# Shaping a helical minibinder against an archaeal DUF669 protein

The target is a DUF669 domain-containing protein from Candidatus Altiarchaeales archaeon WOR_SM1_86-2. Its binding site spans a glutamate-rich helix near the N-terminus, strands bearing aromatic side chains, a short helical turn and several lysine-bearing loops.

Target sequence: MDLGFEQLLAEHQQEFSEAEVFDNWMPPVGTYVVSITKFDSGQGSKNDMNLLWWKPTCMIEDVQLEINGKTFTIFYSTKACGIFKGAARVISEDATLNDIVEAHKVFEKSVGIVAEVEILITVAKNGKEYKNCYFRRILKTTASSADVDQAPVEGQAVEAPVDAPLPEPVEAPPVV

The starting design, a two-helix minibinder of 68 residues: QPYTAKQIERMIRRLRQMEKDYDEVEKDLEASDDEEVGNQMGQEYWQMGQQIIRLEKRIERAIRELNQ

In silico complex, binder last:
């Protein structure tokens, strides 16, 4: 190795060691059972103090997969309110949810939920590929160990709460 | 270890470039009409903003330490 090059590397070592790496890993395209293990939310970005954001962390729950126990985050923001609303409707099993405060509270209470998610790829106009994660069904609520008022379990009389309300995430992902 | 003046100058140049890139993403995000793409660009926008804020704070600390 050229000694001059090693000296150049050393000059950058402190910046390199302090550099931040965001891990945006998601599992391959497919359907998975996950649990929500963490939820973070906040306000503000460098240039937009009014940006609101929400970040649930999901863990793969399938002992048959090598990726069992791996975690990934999903990001929502007020830059795409429809995506956040669609997710909140699935998590709450309420297809009519339309109040952002309610959506926020749904996610605040989401740790412990077990859900079926679908990973799909969206292709932007510039050819860049993004993985998106969509909640499709709730398999176990926090209420299966805590109090759900029983209505969502049986008393709906309608089809499953998810059978109509979340087509919008499905239509969008295949295009993007 | 405290940063040298040369390293601080490099960090400032990097910050200026990051601010330019951030402004471009902001413009692209505001022009986007695809909500799925906009959601992912919103993530990039937020992450870049966090990186800029942290670099600004690191530069401020480095300058204070250099002046001691």
């Amino acid at each position: 190795m050229d000694l001059g090059f090693e000296q150049l590397l050393a000059e950058h070592q402190q910046e390199f060691s302090e550099a931040e790496v965001f891990d945006n890993w998601m599992p391959p395209v497919g359907t998975y059972v996950v649990s929500i293990t963490k939820f973070d939310s906040g306000q503000g970005s460098k240039n937009d103090m009014n940006l609101l954001w929400w970040k649930p962390t999901c863990m793969i729950e399938d002992v048959q997969l090598e990726i069992n126990g791996k975690t990934f985050t999903i990001f929502y923001s007020t830059k795409a309110c429809g995506i956040f609303k669609g997710a909140a409707r699935v998590i709450s099993e309420d297809a009519t949810l339309n109040d952002i405060v309610e959506a926020h509270k749904v996610f605040e209470k989401s740790v412990g939920i077990v859900a079926e998610v679908e990973i799909l790829i969206t292709v932007a106009k510039n050819g860049k590929e993004y993985k998106n994660c969509y909640f499709r069904r709730i398999l176990k609520t926090t209420a299966s160990s805590a109090d759900v008022d029983q209505a969502p379990v049986e008393g709906q009389a309608v089809e499953a709460p998810v059978d109509a309300p979340l087509p919008e995430p499905v239509e969008a992902p295949p295009v993007v | 270890q405290p940063y040298t003046a040369k390293q601080i100058e490099r960090m400032i140049r990097r910050l200026r470039q990051m601010e330019k890139d951030y402004d471009e993403v902001e413009k692209d995000l505001e022009a986007s009409d695809d909500e799925e793409v906009g959601n992912q660009m919103g993530q990039e926008y937020w992450q870049m903003g966090q990186q800029i804020i942290r670099l600004e704070k690191r530069i401020e600390r480095a300058i204070r330490e250099l002046n001691q």

All structures and binding changes described here come from computation, with none measured in the lab. Each candidate makes one or more swaps in the binder and is compared with the reference, the best design so far. Swaps are carried forward only when the candidate becomes the new reference.

## The edges of the interface

What does p.Tyr22Asp, in helix 1, do?

It is predicted to impair binding. Binder Tyr22 lies against target Lys46 and Asn47, hydrogen bonding to their backbone and to Ser45, whereas aspartate only grazes Asn47. A short, charged side chain probably cannot cover this loop as a ring does.

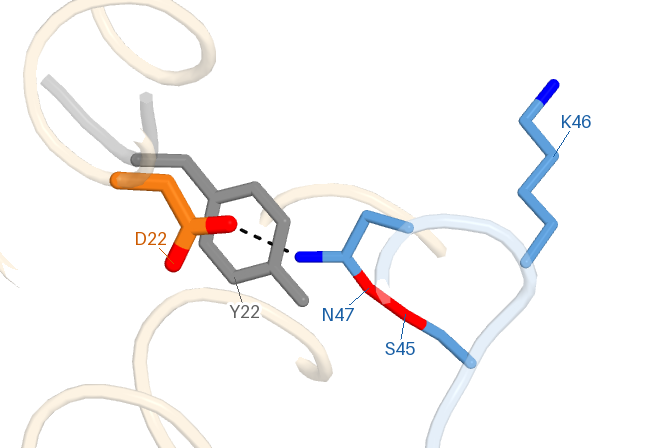
The p.Tyr22Asp swap, with the old side chain in gray, the new one in orange and target Ser45, Lys46 and Asn47 in blue. These views use one predicted model apiece and draw its polar contacts as dashes; the description keeps to bonds found in a majority of the models.

How does p.Leu29Asp + p.Glu44Val, one swap in each helix, fare?

The pair is computed to be unfavorable. In the reference, Leu29 rests on target Lys79 and Glu44 forms a salt bridge with target Lys128. The candidate cannot be placed reliably on the target, so its contacts are unknown and neither swap can be singled out.

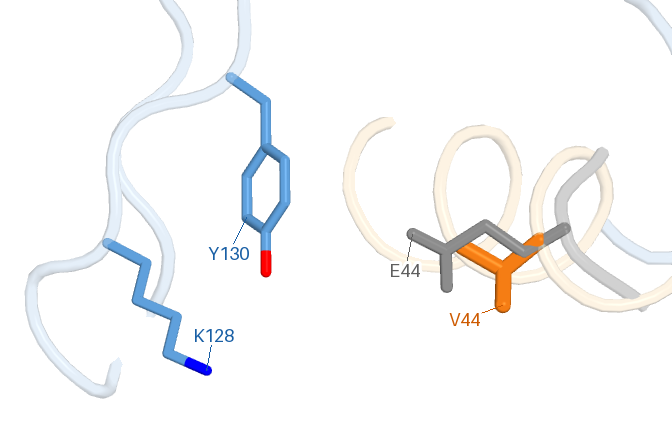
The p.Glu44Val swap beside target Lys128 and Tyr130.

What comes of p.Tyr45His in helix 2?

Predicted binding is about the same, and the reference stays. Tyrosine sits against target Asp48 and Leu51, while histidine merely brushes target Lys79. New packing elsewhere, including binder Met41 on target Tyr130, may offset the loss.

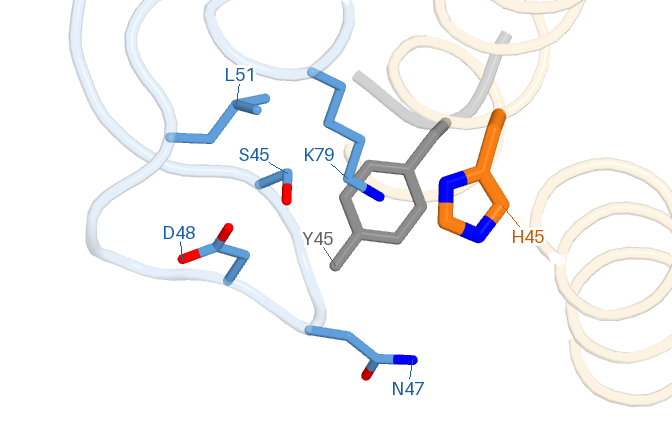
The p.Tyr45His swap with target Asp48, Leu51 and Lys79.

## The face of helix 2

What happens with p.Asn39Gln, early in helix 2?

This candidate is predicted to improve binding and becomes the reference. Both amides hydrogen bond to the backbone of target Phe75 and touch Ile83, though glutamine gives up contact with target Ala80. Binder Glu35 gains a hydrogen bond to the Ile83 backbone, so the extra methylene may let the helix settle better.

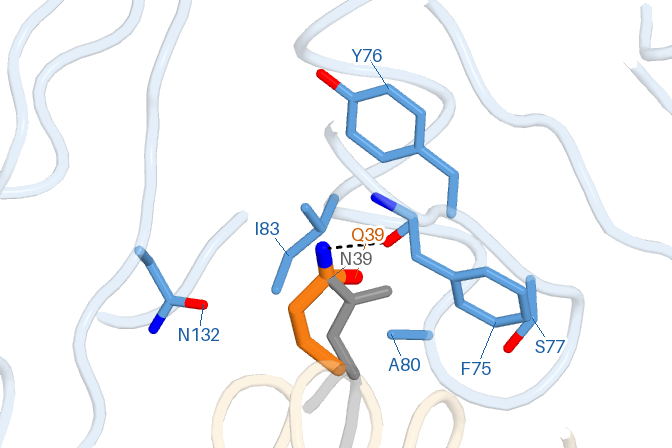
The p.Asn39Gln swap among target Phe75, Ala80, Ile83 and Asn132.

How does the binder respond to p.Gly49Thr, farther along the helix?

The swap is computed to be unfavorable. Glycine hardly meets target Ser45 and Lys46. Threonine presses on Ser45, but binder Ile53 loses its contact with Lys46, suggesting that added bulk holds the helix away from this loop.

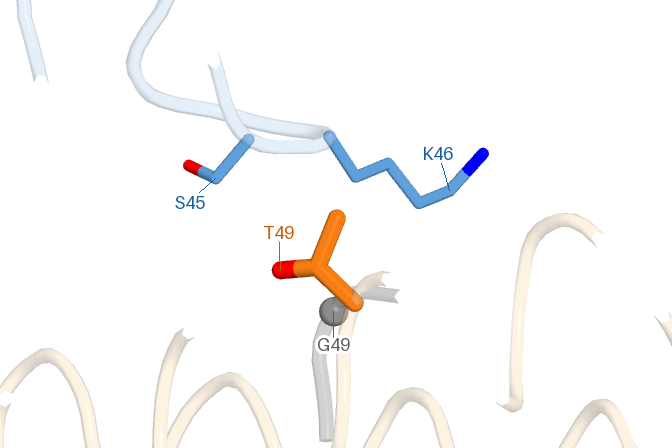
The p.Gly49Thr swap next to target Ser45 and Lys46.

What is the effect of p.Gln47His, mid-helix?

It is predicted to impair binding. Histidine keeps glutamine's contact with target Phe22 but not its hydrogen bond to target Asn24, and binder Gln51 comes off Phe22. A rigid ring may fit here less well than a flexible side chain.

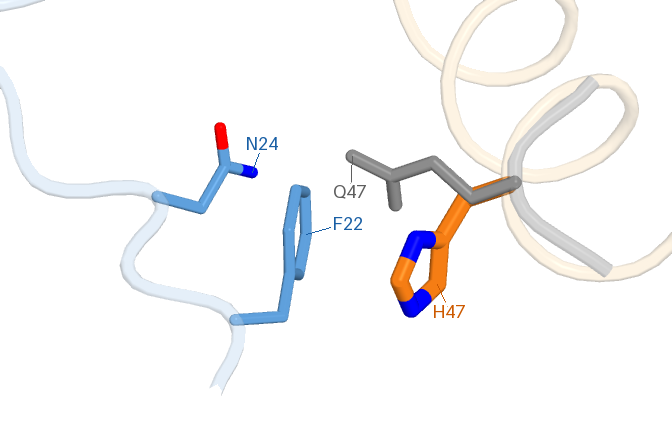
The p.Gln47His swap with target Phe22 and Asn24.

## Helix 1 and the start of helix 2

Where does p.Glu26Arg + p.Leu29His, late in helix 1, lead?

It is computed to be strongly unfavorable. The reference has Glu26 hydrogen bonded to target Asn47 and Leu29 against target Lys79, but no dependable bound arrangement emerges for the candidate. Added positive charge near target lysines could be responsible, as could the loss of leucine.

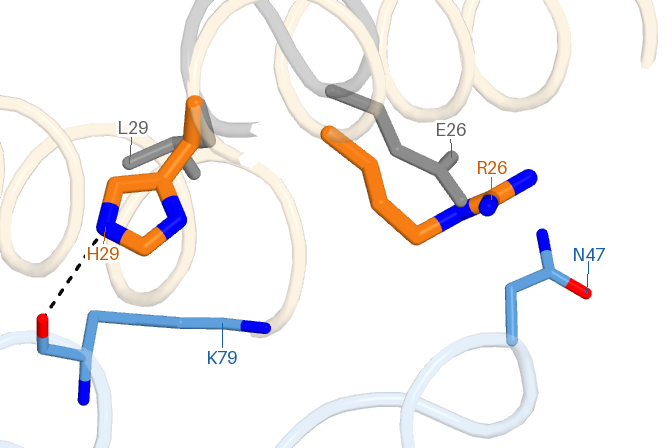
The p.Glu26Arg + p.Leu29His swaps near target Asn47 and Lys79.

What about p.Gln39Leu + p.Gly42Tyr in helix 2?

This pair is predicted to impair binding severely. Leucine touches target Phe75, Tyr76 and Ile83, but its side chain cannot make glutamine's hydrogen bond to the Phe75 backbone. Tyr42 reaches target Lys79, which glycine scarcely touches, and binder Leu29 loses that contact. Either the missing amide or crowding by the ring could account for the result.

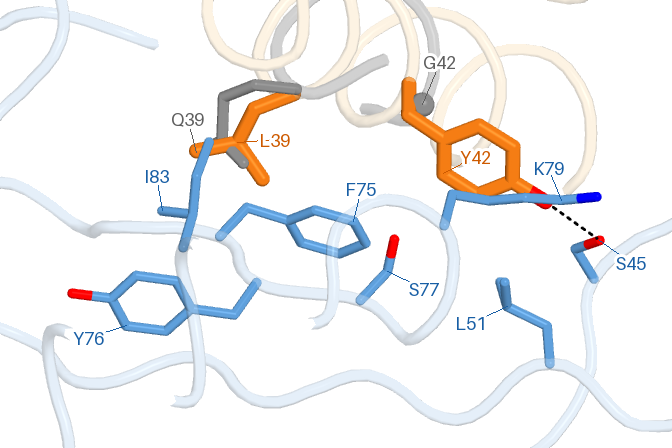
The p.Gln39Leu + p.Gly42Tyr swaps with target Phe75, Tyr76, Lys79 and Ile83.

How does p.Gln7Met + p.Tyr22Phe, both in helix 1, compare?

It is computed to be about neutral and is not kept. Methionine loses glutamine's hydrogen bond to the backbone of target Glu11. Phenylalanine loses tyrosine's hydrogen bonds but still covers target Lys46 and Asn47. Set beside the aspartate candidate, this suggests that the ring at binder position 22 matters more than its hydroxyl.

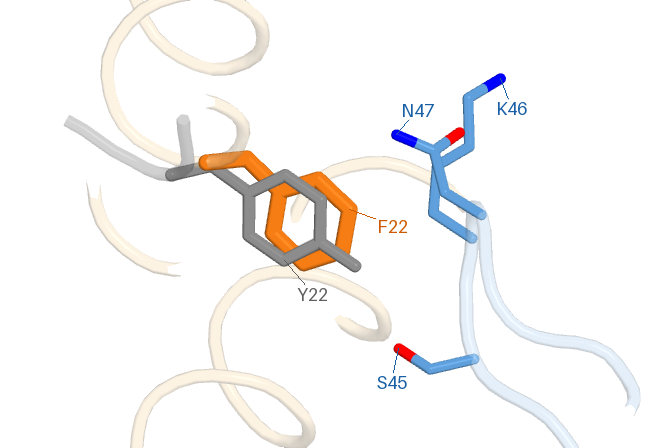
The p.Tyr22Phe swap beside target Ser45, Lys46 and Asn47.

What follows from p.Arg14Tyr in helix 1?

Predicted binding holds roughly level, so arginine stays. Its salt bridge with target Glu15 disappears and tyrosine finds no lasting partner, which implies that this ion pair contributes little.

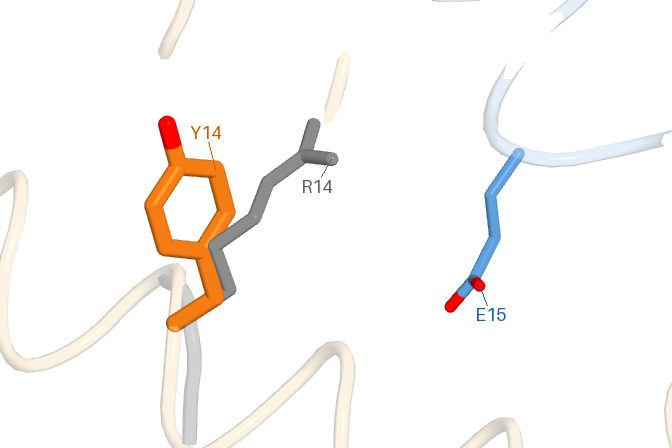
The p.Arg14Tyr swap and target Glu15.

How does p.Gln39Glu, back in helix 2, turn out?

It is computed to be highly unfavorable. The hydrogen bond to the backbone of target Phe75 is lost, and glutamate instead lies against target Ile74, Asn132 and Cys133, hydrogen bonding with the latter two. Since the side chains are nearly the same shape, the likely cost is stripping water from a charged group inside the interface.

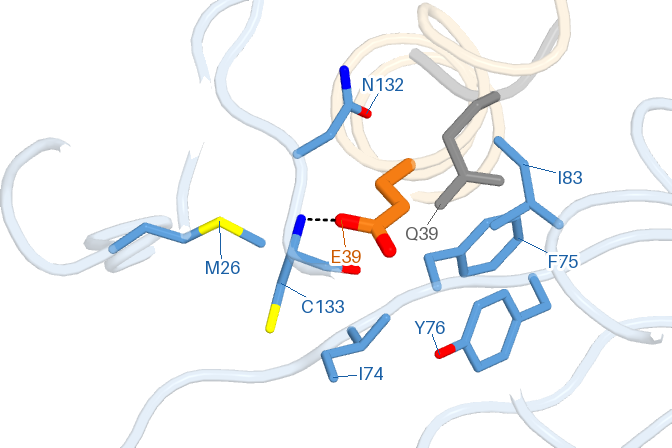
The p.Gln39Glu swap among target Ile74, Phe75, Ile83, Asn132 and Cys133.

What results from p.Arg10His in helix 1?

Predicted binding is essentially unchanged, and the reference stands. Arginine touches and hydrogen bonds to target His12 and pairs with target Glu15, while histidine makes no persistent contact. Water competes for such polar interactions, which may explain their small net worth.

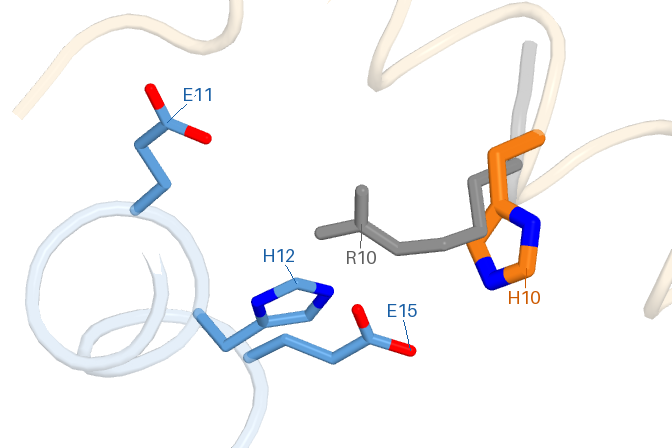
The p.Arg10His swap near target Glu11, His12 and Glu15.

And p.Glu35Lys, near the start of helix 2?

The charge reversal is predicted to impair binding. Glutamate nestles against target Ala80 and Ile83 and hydrogen bonds to the backbone of Gly82 and Ile83. Lysine leaves this turn for target Glu171, with its own backbone bonding to target Tyr134. Backbone NH groups at the start of a helix suit a carboxylate, and lysine probably cannot fill that role.

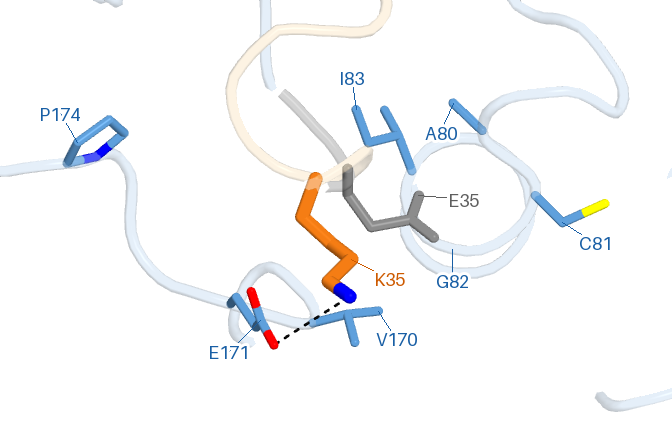
The p.Glu35Lys swap with target Ala80, Gly82, Ile83 and Glu171.

## The aromatic patch and its surroundings

What does p.Arg10Ser + p.Trp46Lys, spanning both helices, bring?

The combination is computed to be unfavorable. Serine drops arginine's contacts with target His12 and Glu15. Trp46 spreads over target Phe22, Leu51, Trp53 and Phe75, whereas lysine keeps only Trp53 and Phe75 and brings positive charge close to target Lys55. As binder position 10 tolerates histidine, losing the tryptophan is the likelier cause, though neither swap is tested alone.

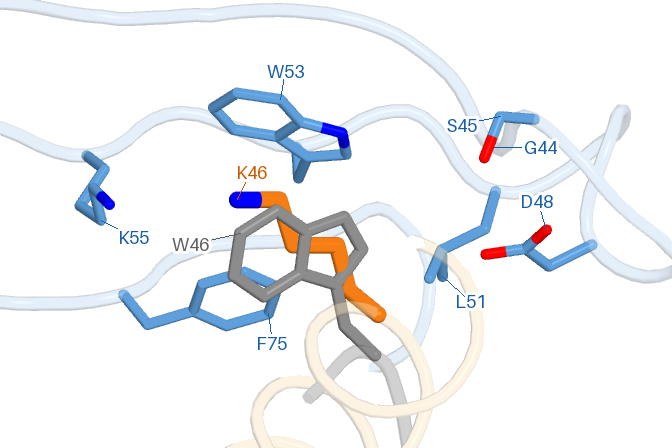
The p.Trp46Lys swap beside target Leu51, Trp53, Lys55 and Phe75.

How does p.Asp34Trp, at the start of helix 2, fare?

It is computed to be favorable and becomes the reference. Aspartate only skims target Ala124 and Lys125, while tryptophan lies against target Lys79, whose long aliphatic stem suits a broad ring. The binder also shifts: its Glu35 gains a hydrogen bond to the backbone of target Cys81, its Asp28 meets target Asn126, and its Tyr22 lets go of target Ser45 and Asn47. The gain may owe as much to this repositioning as to the ring's own contact.

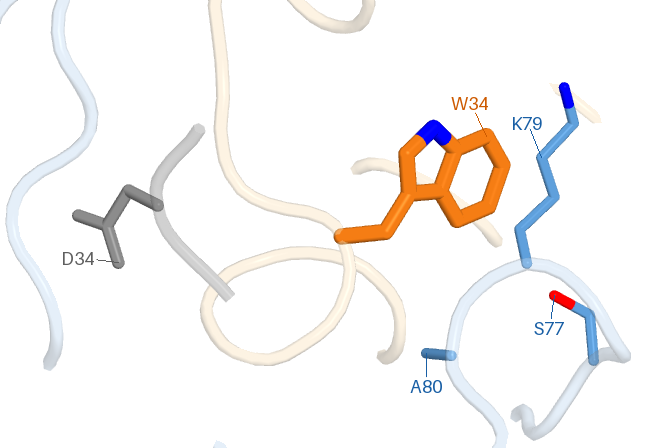
The p.Asp34Trp swap with target Ser77, Lys79 and Ala80, the old binder overlaid on the new pose.

What happens with p.Gln43Leu + p.Gln47Glu, a turn apart in helix 2?

Together they are predicted to improve binding, and both enter the reference. Leu43 trades a hydrogen bond to target Thr73 for packing against Thr73 and Phe22, while keeping contact with Phe75. Glu47 stays on Phe22 but sits near the like charge of target Glu20. A nonpolar side chain by the phenylalanines plausibly outweighs that repulsion, although no candidate separates the swaps.

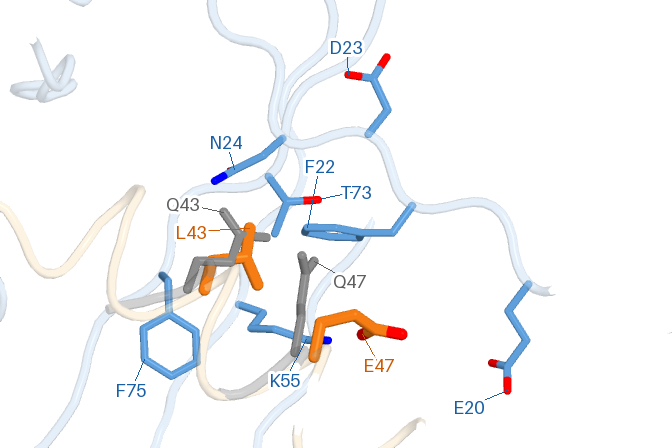
The p.Gln43Leu + p.Gln47Glu swaps with target Glu20, Phe22, Thr73 and Phe75.

What is the effect of p.Lys6Glu, early in helix 1?

The swap is computed to be roughly neutral, so lysine remains. Its salt bridge with target Glu11 is lost and glutamate makes no stable contact, again suggesting that ion pairs with this target helix count for little individually.

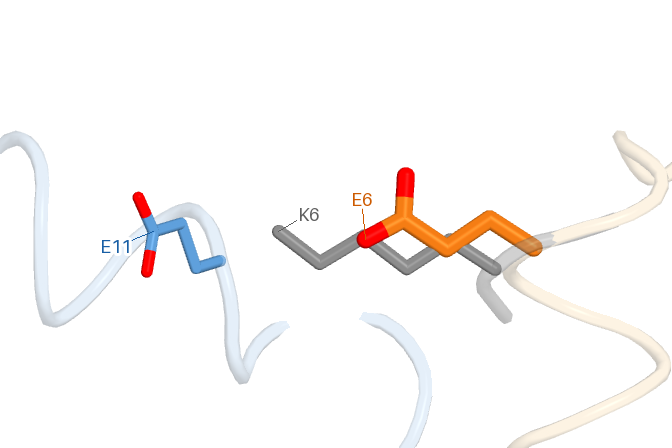
The p.Lys6Glu swap and target Glu11.

## The interface as a whole

The best design carries p.Asp34Trp + p.Asn39Gln + p.Gln43Leu + p.Gln47Glu. It is predicted to bind far better than the starting design, and its interface is modelled with confidence.

Final sequence: QPYTAKQIERMIRRLRQMEKDYDEVEKDLEASDWEEVGQQMGLEYWEMGQQIIRLEKRIERAIRELNQ

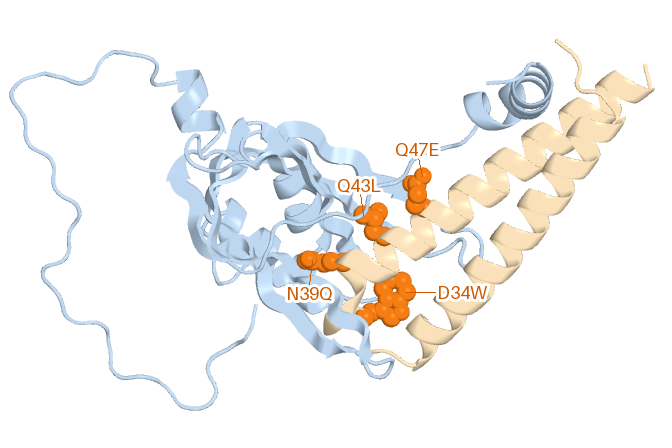
The whole final complex, with the target in pale blue, the binder in pale orange and side chains that differ from the start as orange spheres.

What does this target want from a binder?

The predictions favor an interface carried mainly by helix 2. At its start, they favor tryptophan at binder position 34 against target Lys79, and a carboxylate at 35 for the target backbone from Cys81 to Ile83. Position 39 does best with the neutral amide of glutamine, which in the final pose lies among target Ile74, Ile83 and Asn132 and bonds to the Cys133 backbone.

Over the target's aromatic patch of Phe22, Trp53 and Phe75, the predictions favor nonpolar bulk from binder Leu43 and Trp46, with a flexible side chain at 47, though most of this evidence comes from paired swaps. In helix 1 they favor an aromatic ring at 22, while the basic residues at 6, 10 and 14 can each be replaced with little computed effect.

They argue against a negative charge at binder position 39, lysine at 35, aspartate at 22, histidine at 47 and threonine in place of Gly49. Replacing binder Leu29, enlarging Gly42 or putting lysine at 46 also looks risky, although each appears only alongside another swap.